# Reviewing nanobody substitutions against a zinc-finger domain-containing protein

A tryptophan on a loop is the most distinctive residue of this site, which also includes helices bearing several arginines. The target is a zinc-finger domain-containing protein from Alphaproteobacteria, and the binder is a nanobody (VHH). Every structure and binding effect described here is computed, not measured.

Target sequence: MPAMEQHLRAHLTTCLACFAASRQLSTARVATLAAGDWRFFDRVGAGASFTVRKYDEVMGWFSANWPEGAEWPAGVPRPDTPTLAPEMADENENPAAKNLSDEVAA

Starting nanobody: ELQLVESGGGLVQAGGSLTVSCAASGDIGSISYMGWSRQAPGKERELVAEILSGGDTEYADTVKGRFTISRDNAKNTLYLQMNSLKPEDTAMYYCAADLGRYPPYKEHWGQGTQVTVSG

Modelled complex:
């Protein structure tokens, strides 16, 4: 696994763990909020690749919504601009992303 | 605005069964998460069970195999079927929901329903 990818993966999983612990929420609940996909972090933890666009989206969500009074994890870059990351379809086309668009409205 | 109303609590003997319900109304179209938590006297509120938008479920280890969460989308109602109840299951049971991808600083909890298990 490339050294840069290992770092980006660690950023994602560290933010998930810290956010979930700080807010006392399940990691599946946080994954739904931060990534729009509760399976995203399971796949990342199992070694699945991800786009830089998706990484920016998820990290942007964590930065914008980080719990008040909680420290941002040391050694994890924090996005400067929590501008809404585009939710445009990307070429890495995760089947889960397409399935989200196919879900029946609840 | 979203409203959640729990019901179905009561007194039950150890080993018994009970179903609690959570009726959702109002701004239900953006619900992205629903779950059950409980709080016993003198303890912190703990997650019991959750159901995700794909229908997948997760359970606390202490209730796994005994409790079943389900959601009736036609009735906008979340259920928790509790079997093999133990005195340590005695608690106020709360339904919770998230809207979209907003963090739960605007928590959508019901008032709770009391479940009491006597031995």
């Amino acid at each position: 696994m490339p050294a840069m990818e290992q770092h980006l993966r660690a950023h994602l999983t560290t933010c998930l763990a810290c956010f979930a612990a700080s807010r006392q929420l399940s990691t599946a609940r946080v994954a739904t909020l931060a990534a729009g996909d509760w399976r995203f972090f399971d796949r990342v933890g199992a070694g699945a690749s991800f786009t830089v666009r998706k990484y920016d989206e998820v990290m942007g969500w964590f930065s914008a919504n980080w719990p008040e009074g909680a420290e941002w994890p040391a050694g994890v870059p924090r996005p400067d601009t929590p501008t809404l990351a585009p939710e445009m379809a990307d070429e890495n086309e995760n089947p889960a992303a397409k399935n989200l668009s196919d879900e029946v409205a609840a | 605005e979203l409203q959640l109303v729990e019901s179905g609590g009561g007194l039950v003997q150890a080993g018994g069964s009970l179903t609690v319900s959570c009726a959702a109304s109002g701004d239900i179209g953006s619900i992205s998460y629903m779950g059950w938590s409980r709080q016993a006297p003198g303890k912190e509120r703990e997650l019991v069970a959750e159901i995700l938008s794909g229908g997948d479920t997760e359970y606390a280890d202490t209730v796994k195999g005994r409790f079943t969460i389900s959601r009736d989308n036609a009735k906008n109602t979340l259920y928790l079927q509790m079997n093999s109840l133990k005195p340590e299951d005695t608690a106020m049971y709360y339904c919770a929901a998230d809207l979209g991808r907003y963090p739960p600083y605007k928590e959508h909890w019901g008032q709770g329903t009391q479940v009491t298990v006597s031995g």

Numbering is sequential along each chain and follows no antibody scheme. In the starting model, the nanobody's second binding loop, CDR2, meets that tryptophan, W38, along with target S26 and A28. CDR1 rests on target R29, while CDR3 reaches across target residues including R23, R29, L33, W61 and N65. Each candidate is made from the current lead, initially the starting nanobody, and is compared with it.

## 1. L52F

Binder L52, in CDR2, lies against target A28 and W38. If L52F is tested, it is predicted to come out ahead of the current lead.

F52 keeps both partners, and its aromatic ring plausibly covers them better than leucine does. The pose also shifts, bringing binder E58 against target W38 and binder Y105 against target N65, so the benefit may extend beyond the ring. L52F is carried forward.

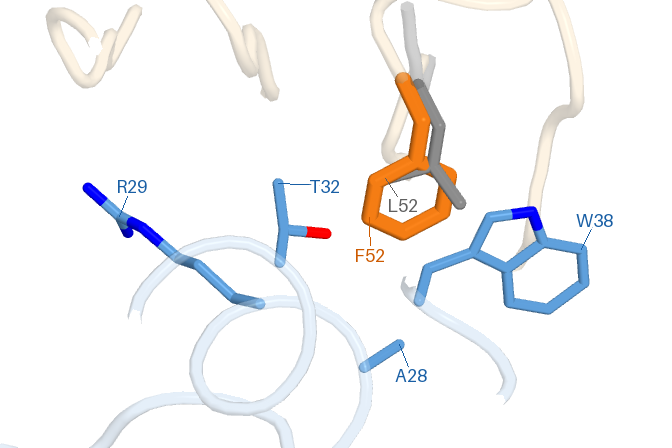
L52F, with the old side chain in gray, the new one in orange, and target A28, R29, T32 and W38 in blue. Each close-up shows one of several predicted models, with close polar atoms joined by dashes; the discussion ignores those that don't recur across predictions.

## 2. E58K + R101Q

In CDR2, E58 rests on target W38. In CDR3, R101 hydrogen-bonds to the backbone of target L33 and A34, lies against L33, A35 and G36, forms a salt bridge with E57, and bonds through its own backbone to W61. For binding to the target, E58K + R101Q is predicted to be beneficial.

K58 still rests on W38, while Q101 has no lasting contact with the target. The contacts do not explain the gain, and neither substitution can be credited alone. Both join L52F in the current lead.

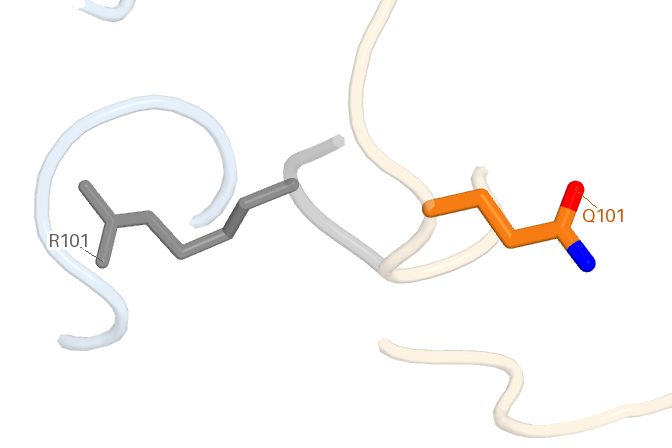
R101Q in close-up, with no target residue near enough to be drawn.

## 3. F52M

This candidate puts a flexible methionine in place of the CDR2 ring that meets target A28 and W38. Carrying F52M, the nanobody is expected to be a much weaker binder than the current lead.

M52 reaches the same residues from a shifted pose. Since phenylalanine outranks both methionine and leucine, a flat, rigid surface probably matters here beyond hydrophobicity alone. F52 stays.

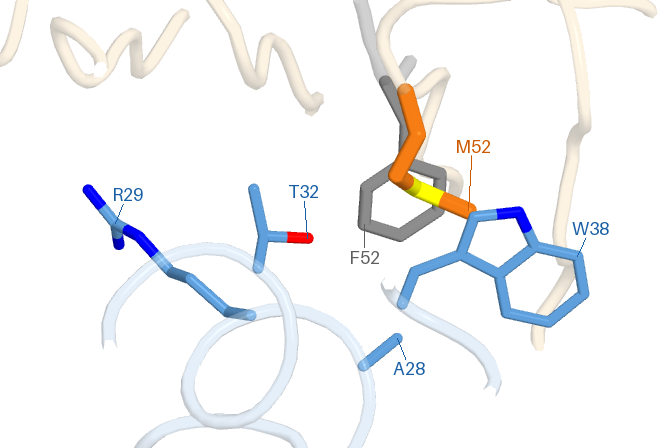
F52M beside target A28, R29, T32 and W38.

## 4. G29S + K58N

Binder G29, in CDR1, makes no consistent contact, while K58 in CDR2 lies along target W38. With G29S + K58N, predicted binding weakens.

The pose moves, and neither new residue settles against the target. Asparagine may be too short to reach W38 as lysine and glutamate do, although replacing glycine could also restrict the shape of CDR1. Neither substitution is kept.

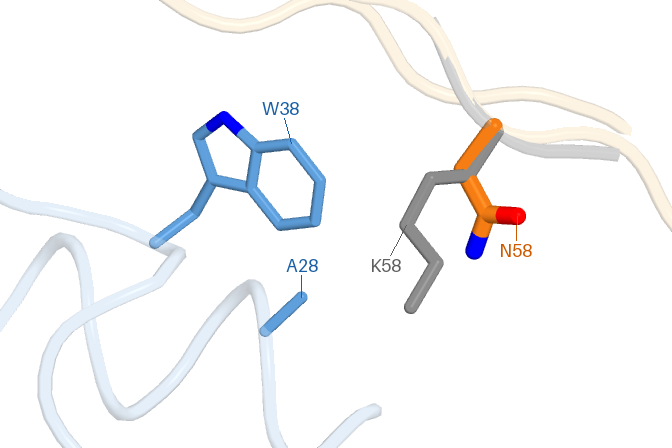
K58N with target A28 and W38.

## 5. E50H + D56Q

Two acidic CDR2 residues change together. E50 hydrogen-bonds to target S26, and D56 both hydrogen-bonds to target W38 and leans against it. If tested, E50H + D56Q is expected to finish far behind the current lead.

The model cannot place this nanobody reliably, so there are no new contacts to read. Losing carboxylates, which are strong hydrogen-bond acceptors, is a plausible cause, but the effects of the two substitutions cannot be separated. The lead is unchanged.

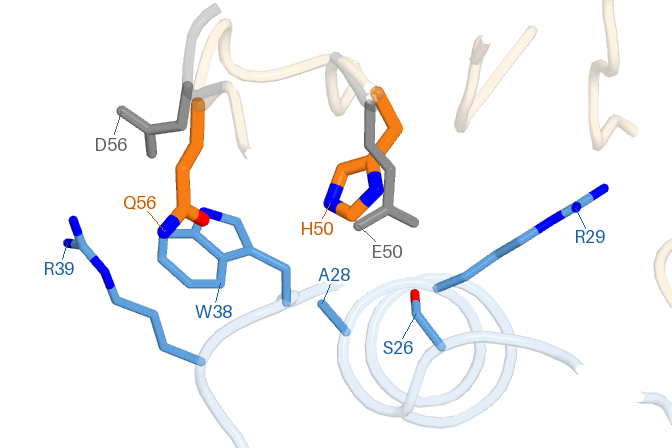
E50H + D56Q with target S26, A28, R29, W38 and R39.

## 6. Y105T

Y105, in CDR3, spreads over target R23, L25, L33, W61 and N65, and its backbone hydrogen-bonds to N65. For binding to the target, Y105T is computed to be of little consequence.

T105 only grazes R23, but the pose adjusts. The backbone of binder Q101 now bonds to target W61, and binder P103 settles against W61 and N65. These contacts may make up for the missing ring. With no clear gain, the current lead keeps Y105.

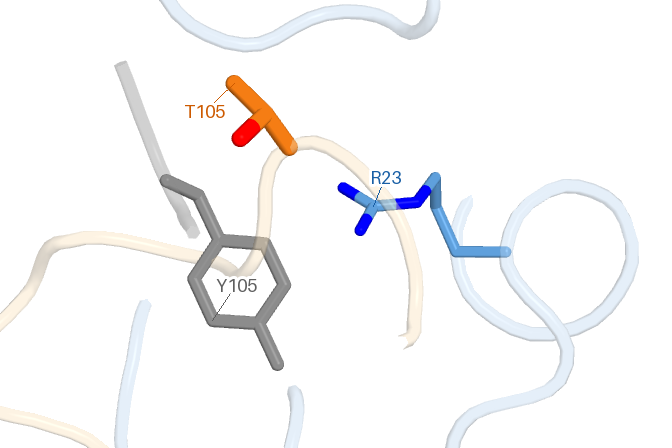
Y105T near target R23.

## 7. Y33R + F52V

Binder Y33, in CDR1, lies against target R29, and F52 in CDR2 covers target A28 and W38. Carrying Y33R + F52V, the nanobody is predicted to bind far more weakly than the current lead.

No dependable bound arrangement emerges. Arginine would put a positive charge beside target R29, and valine offers W38 much less surface than phenylalanine. Either could account for the loss, and both are dropped.

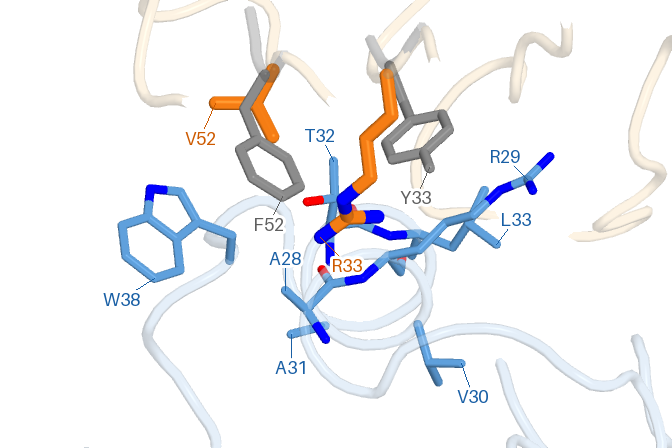
Y33R + F52V among target residues including A28, R29, T32 and W38.

## 8. E50N

Here the CDR2 glutamate that bonds to target S26 changes alone, to a shorter, neutral amide. With E50N, modelled binding weakens sharply.

The nanobody's position on the target becomes uncertain. Asparagine can also form hydrogen bonds, so the position appears to need glutamate's reach, its charge, or both. E50 stays.

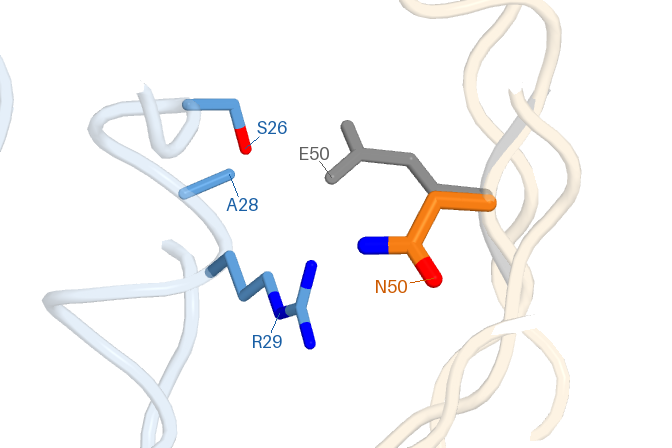
E50N with target S26, A28 and R29.

## 9. Y33H

The CDR1 tyrosine resting on target R29 becomes histidine, a smaller and more polar ring. In a test, Y33H is expected to trail the current lead by a wide margin.

The model gives no trustworthy complex. Tyrosine's broad, electron-rich face generally suits an arginine neighbor, and probably neither histidine nor the arginine tried earlier reproduces that fit. Y33 is retained.

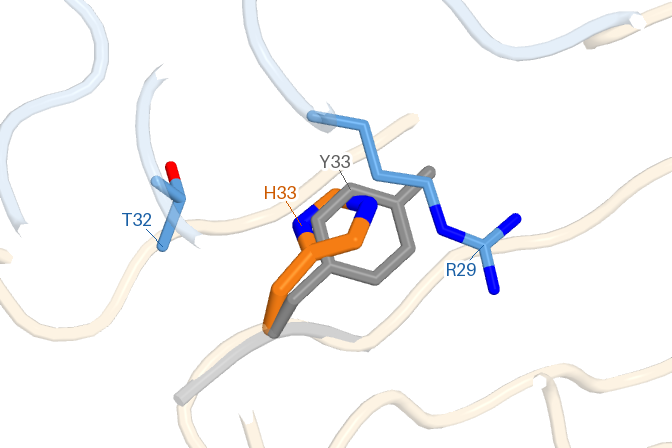
Y33H beside target R29 and T32.

## 10. D56R

This substitution reverses the charge of the CDR2 residue that touches and hydrogen-bonds to target W38. For binding to the target, D56R is predicted to be very harmful.

The new contacts cannot be assigned with confidence. An arginine side chain cannot accept a hydrogen bond from the tryptophan's ring NH, and it may also be repelled by nearby target R39. The lead keeps D56.

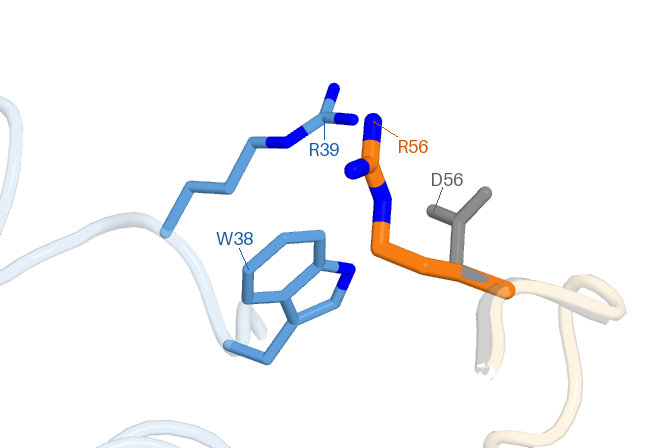
D56R with target W38 and R39.

## 11. E50T + D56I

Branched, uncharged side chains replace the CDR2 acids that bond to target S26 and W38. Carrying E50T + D56I, the nanobody is expected to be a far poorer binder than the current lead.

Its placement is unresolved. Threonine is probably too short to stand in for glutamate, and isoleucine's side chain cannot hydrogen-bond at all. Their shares of the loss are unknown, and neither goes forward.

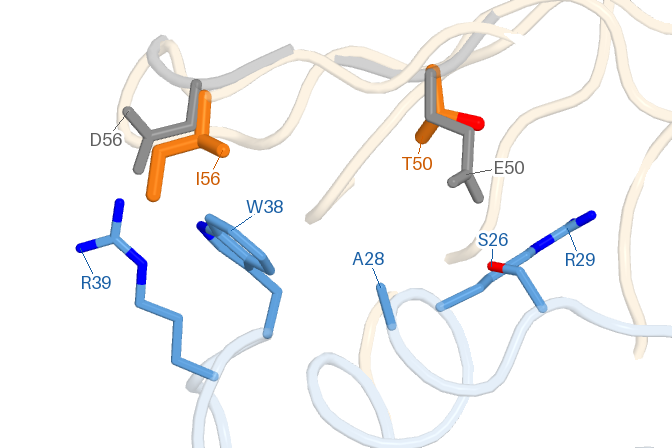
E50T + D56I with target S26, A28, R29, W38 and R39.

## 12. Y105M

Methionine takes the place of the CDR3 tyrosine that spans target R23, L25, L33, W61 and N65. With Y105M, predicted binding falls steeply.

M105 finds no stable partner, and the neighboring contacts gained with threonine do not appear. Losing the ring cannot be the whole explanation, since Y105T is tolerated. The difference may lie in whether the loop can settle into another useful position. Y105 stays.

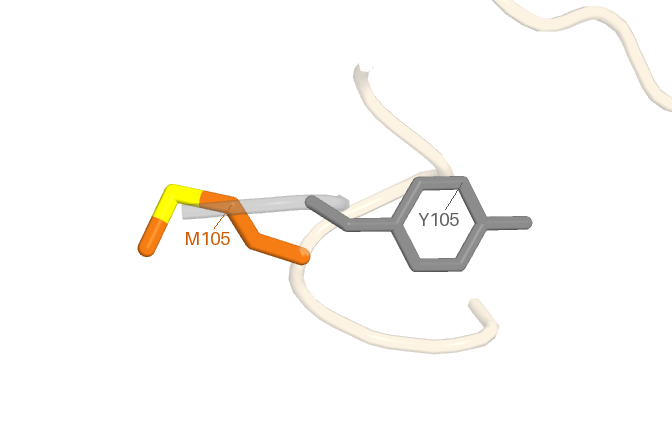
Y105M in close-up, with no target residue within drawing distance.

## 13. K58W

Binder K58, which runs alongside target W38, becomes a tryptophan itself. If K58W is tested, it is predicted to land well behind the current lead, a large loss.

W58 holds no persistent contact with the target. A slender, flexible chain seems to fit this edge of CDR2 where a bulky ring does not, and two nearby aromatic residues need not stack. K58 is retained.

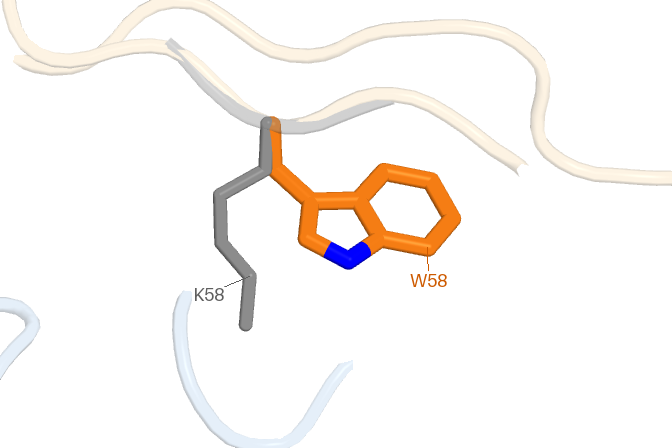
K58W in close-up, with no target residue close enough to appear.

## 14. A96Q + Y102K

Both positions are in CDR3, where A96 just brushes target R29 and Y102 has no regular partner on the target. For binding, A96Q + Y102K is computed to be highly damaging.

Q96 now lies against R29, and K102 remains unengaged, so the contacts alone do not explain the result. Glutamine might crowd the surroundings of R29, or the tyrosine might help shape CDR3. The pair is set aside.

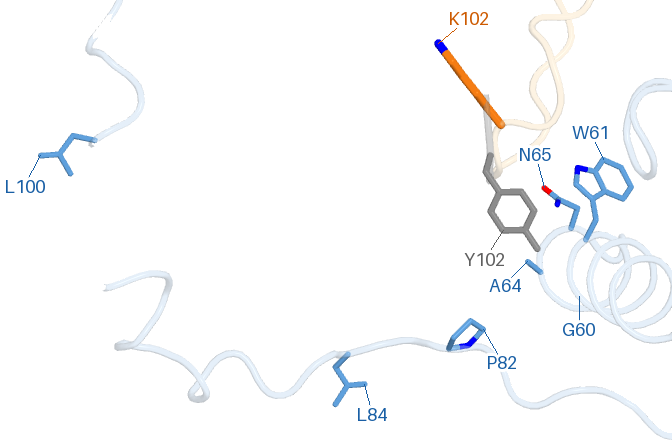
Y102K with target residues including G60, W61, A64 and N65.

## 15. D98S

D98, in CDR3, forms a salt bridge with target R29 and touches target L33. Carrying D98S, the nanobody is predicted to bind much less well than the current lead.

The model finds no convincing way to seat it. Serine is small and neutral, so the likely cost is leaving R29 without its charge partner in the interface. D98 stays.

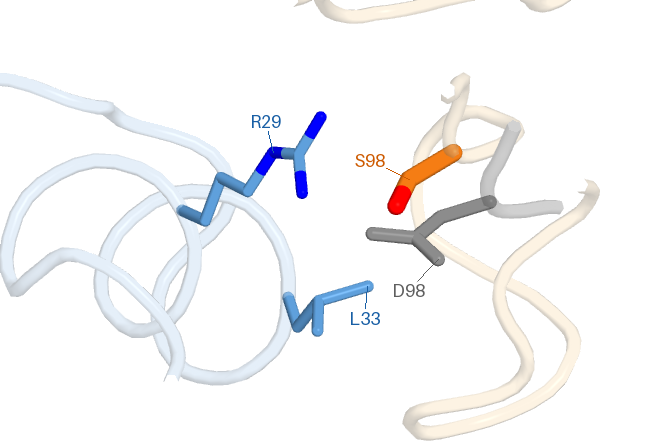
D98S beside target R29 and L33.

## 16. S32D + Y102D

Binder S32, in CDR1, lightly touches target T32, while Y102 in CDR3 has no sustained contact. With S32D + Y102D, computed binding drops greatly.

There is no reliable complex to inspect, and the old contacts offer little explanation. Partly burying a new charge could be costly. Both candidates that replace Y102 fare badly, but each carries a second substitution, so its role remains unproven. The lead is unchanged.

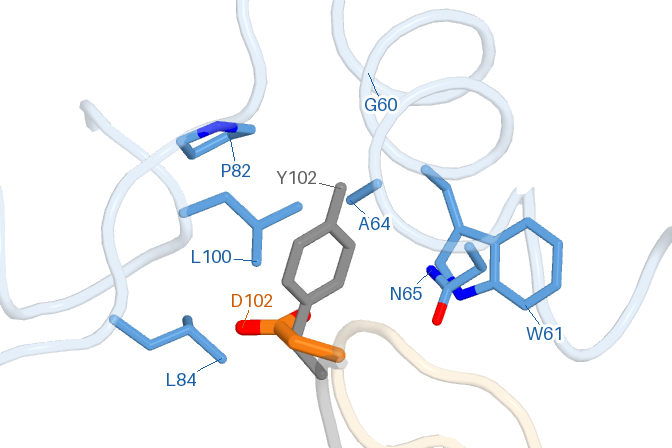
Y102D with target residues including G60, W61, A64 and N65.

## 17. D98E

The CDR3 aspartate that pairs with target R29 and touches L33 grows by one methylene group and keeps its charge. If tested, D98E is expected to come out far behind the current lead.

The bound geometry is too uncertain to interpret. Together with D98S, this suggests that the salt bridge needs a negative charge held at aspartate's particular distance from the backbone. D98 is retained.

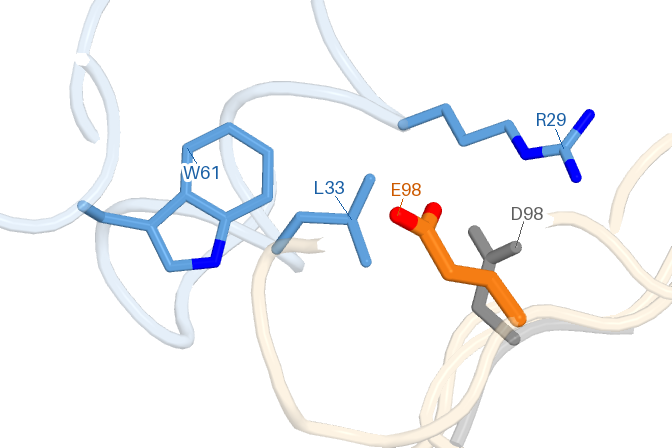
D98E with target R29, L33 and W61.

## What this target wants from a binder

The best design overall is candidate 2, which carries L52F + E58K + R101Q. Its predicted binding is far better than that of the starting nanobody, and its interface is modelled with moderate confidence.

Final nanobody: ELQLVESGGGLVQAGGSLTVSCAASGDIGSISYMGWSRQAPGKERELVAEIFSGGDTKYADTVKGRFTISRDNAKNTLYLQMNSLKPEDTAMYYCAADLGQYPPYKEHWGQGTQVTVSG

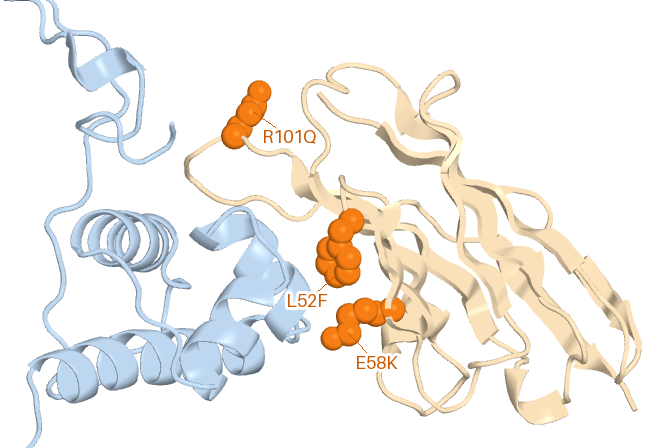
The whole final complex, with the target in pale blue, the binder in pale orange, and the side chains changed by L52F + E58K + R101Q as orange spheres.

Around target W38, the predictions favor a flat aromatic ring at binder position 52, where phenylalanine beats leucine and methionine, and a hydrogen-bond-accepting aspartate at 56. Binder 58 seems to suit a long, flexible chain such as lysine, although its benefit appears only together with R101Q. Nearby, glutamate at binder 50 is the preferred partner for target S26.

Around target R29, they favor tyrosine at binder 33 for its broad face and aspartate at binder 98 for a closely fitted salt bridge. Binder Y105 covers the patch formed by target R23, L25, L33, W61 and N65. Threonine does about as well there with a shifted pose, while methionine does far worse. The extensive contacts of binder R101 are dispensable, at least alongside E58K.

The predictions argue against removing or reversing the binder's negative charges at 50, 56 and 98, replacing its rings at 33 and 52 with smaller or more flexible groups, or placing tryptophan at 58. The paired substitutions involving binder Y102 also call for caution despite its lack of steady contact. Chemical similarity is a poor guide at this interface, where even D98E and Y33H bring large predicted losses.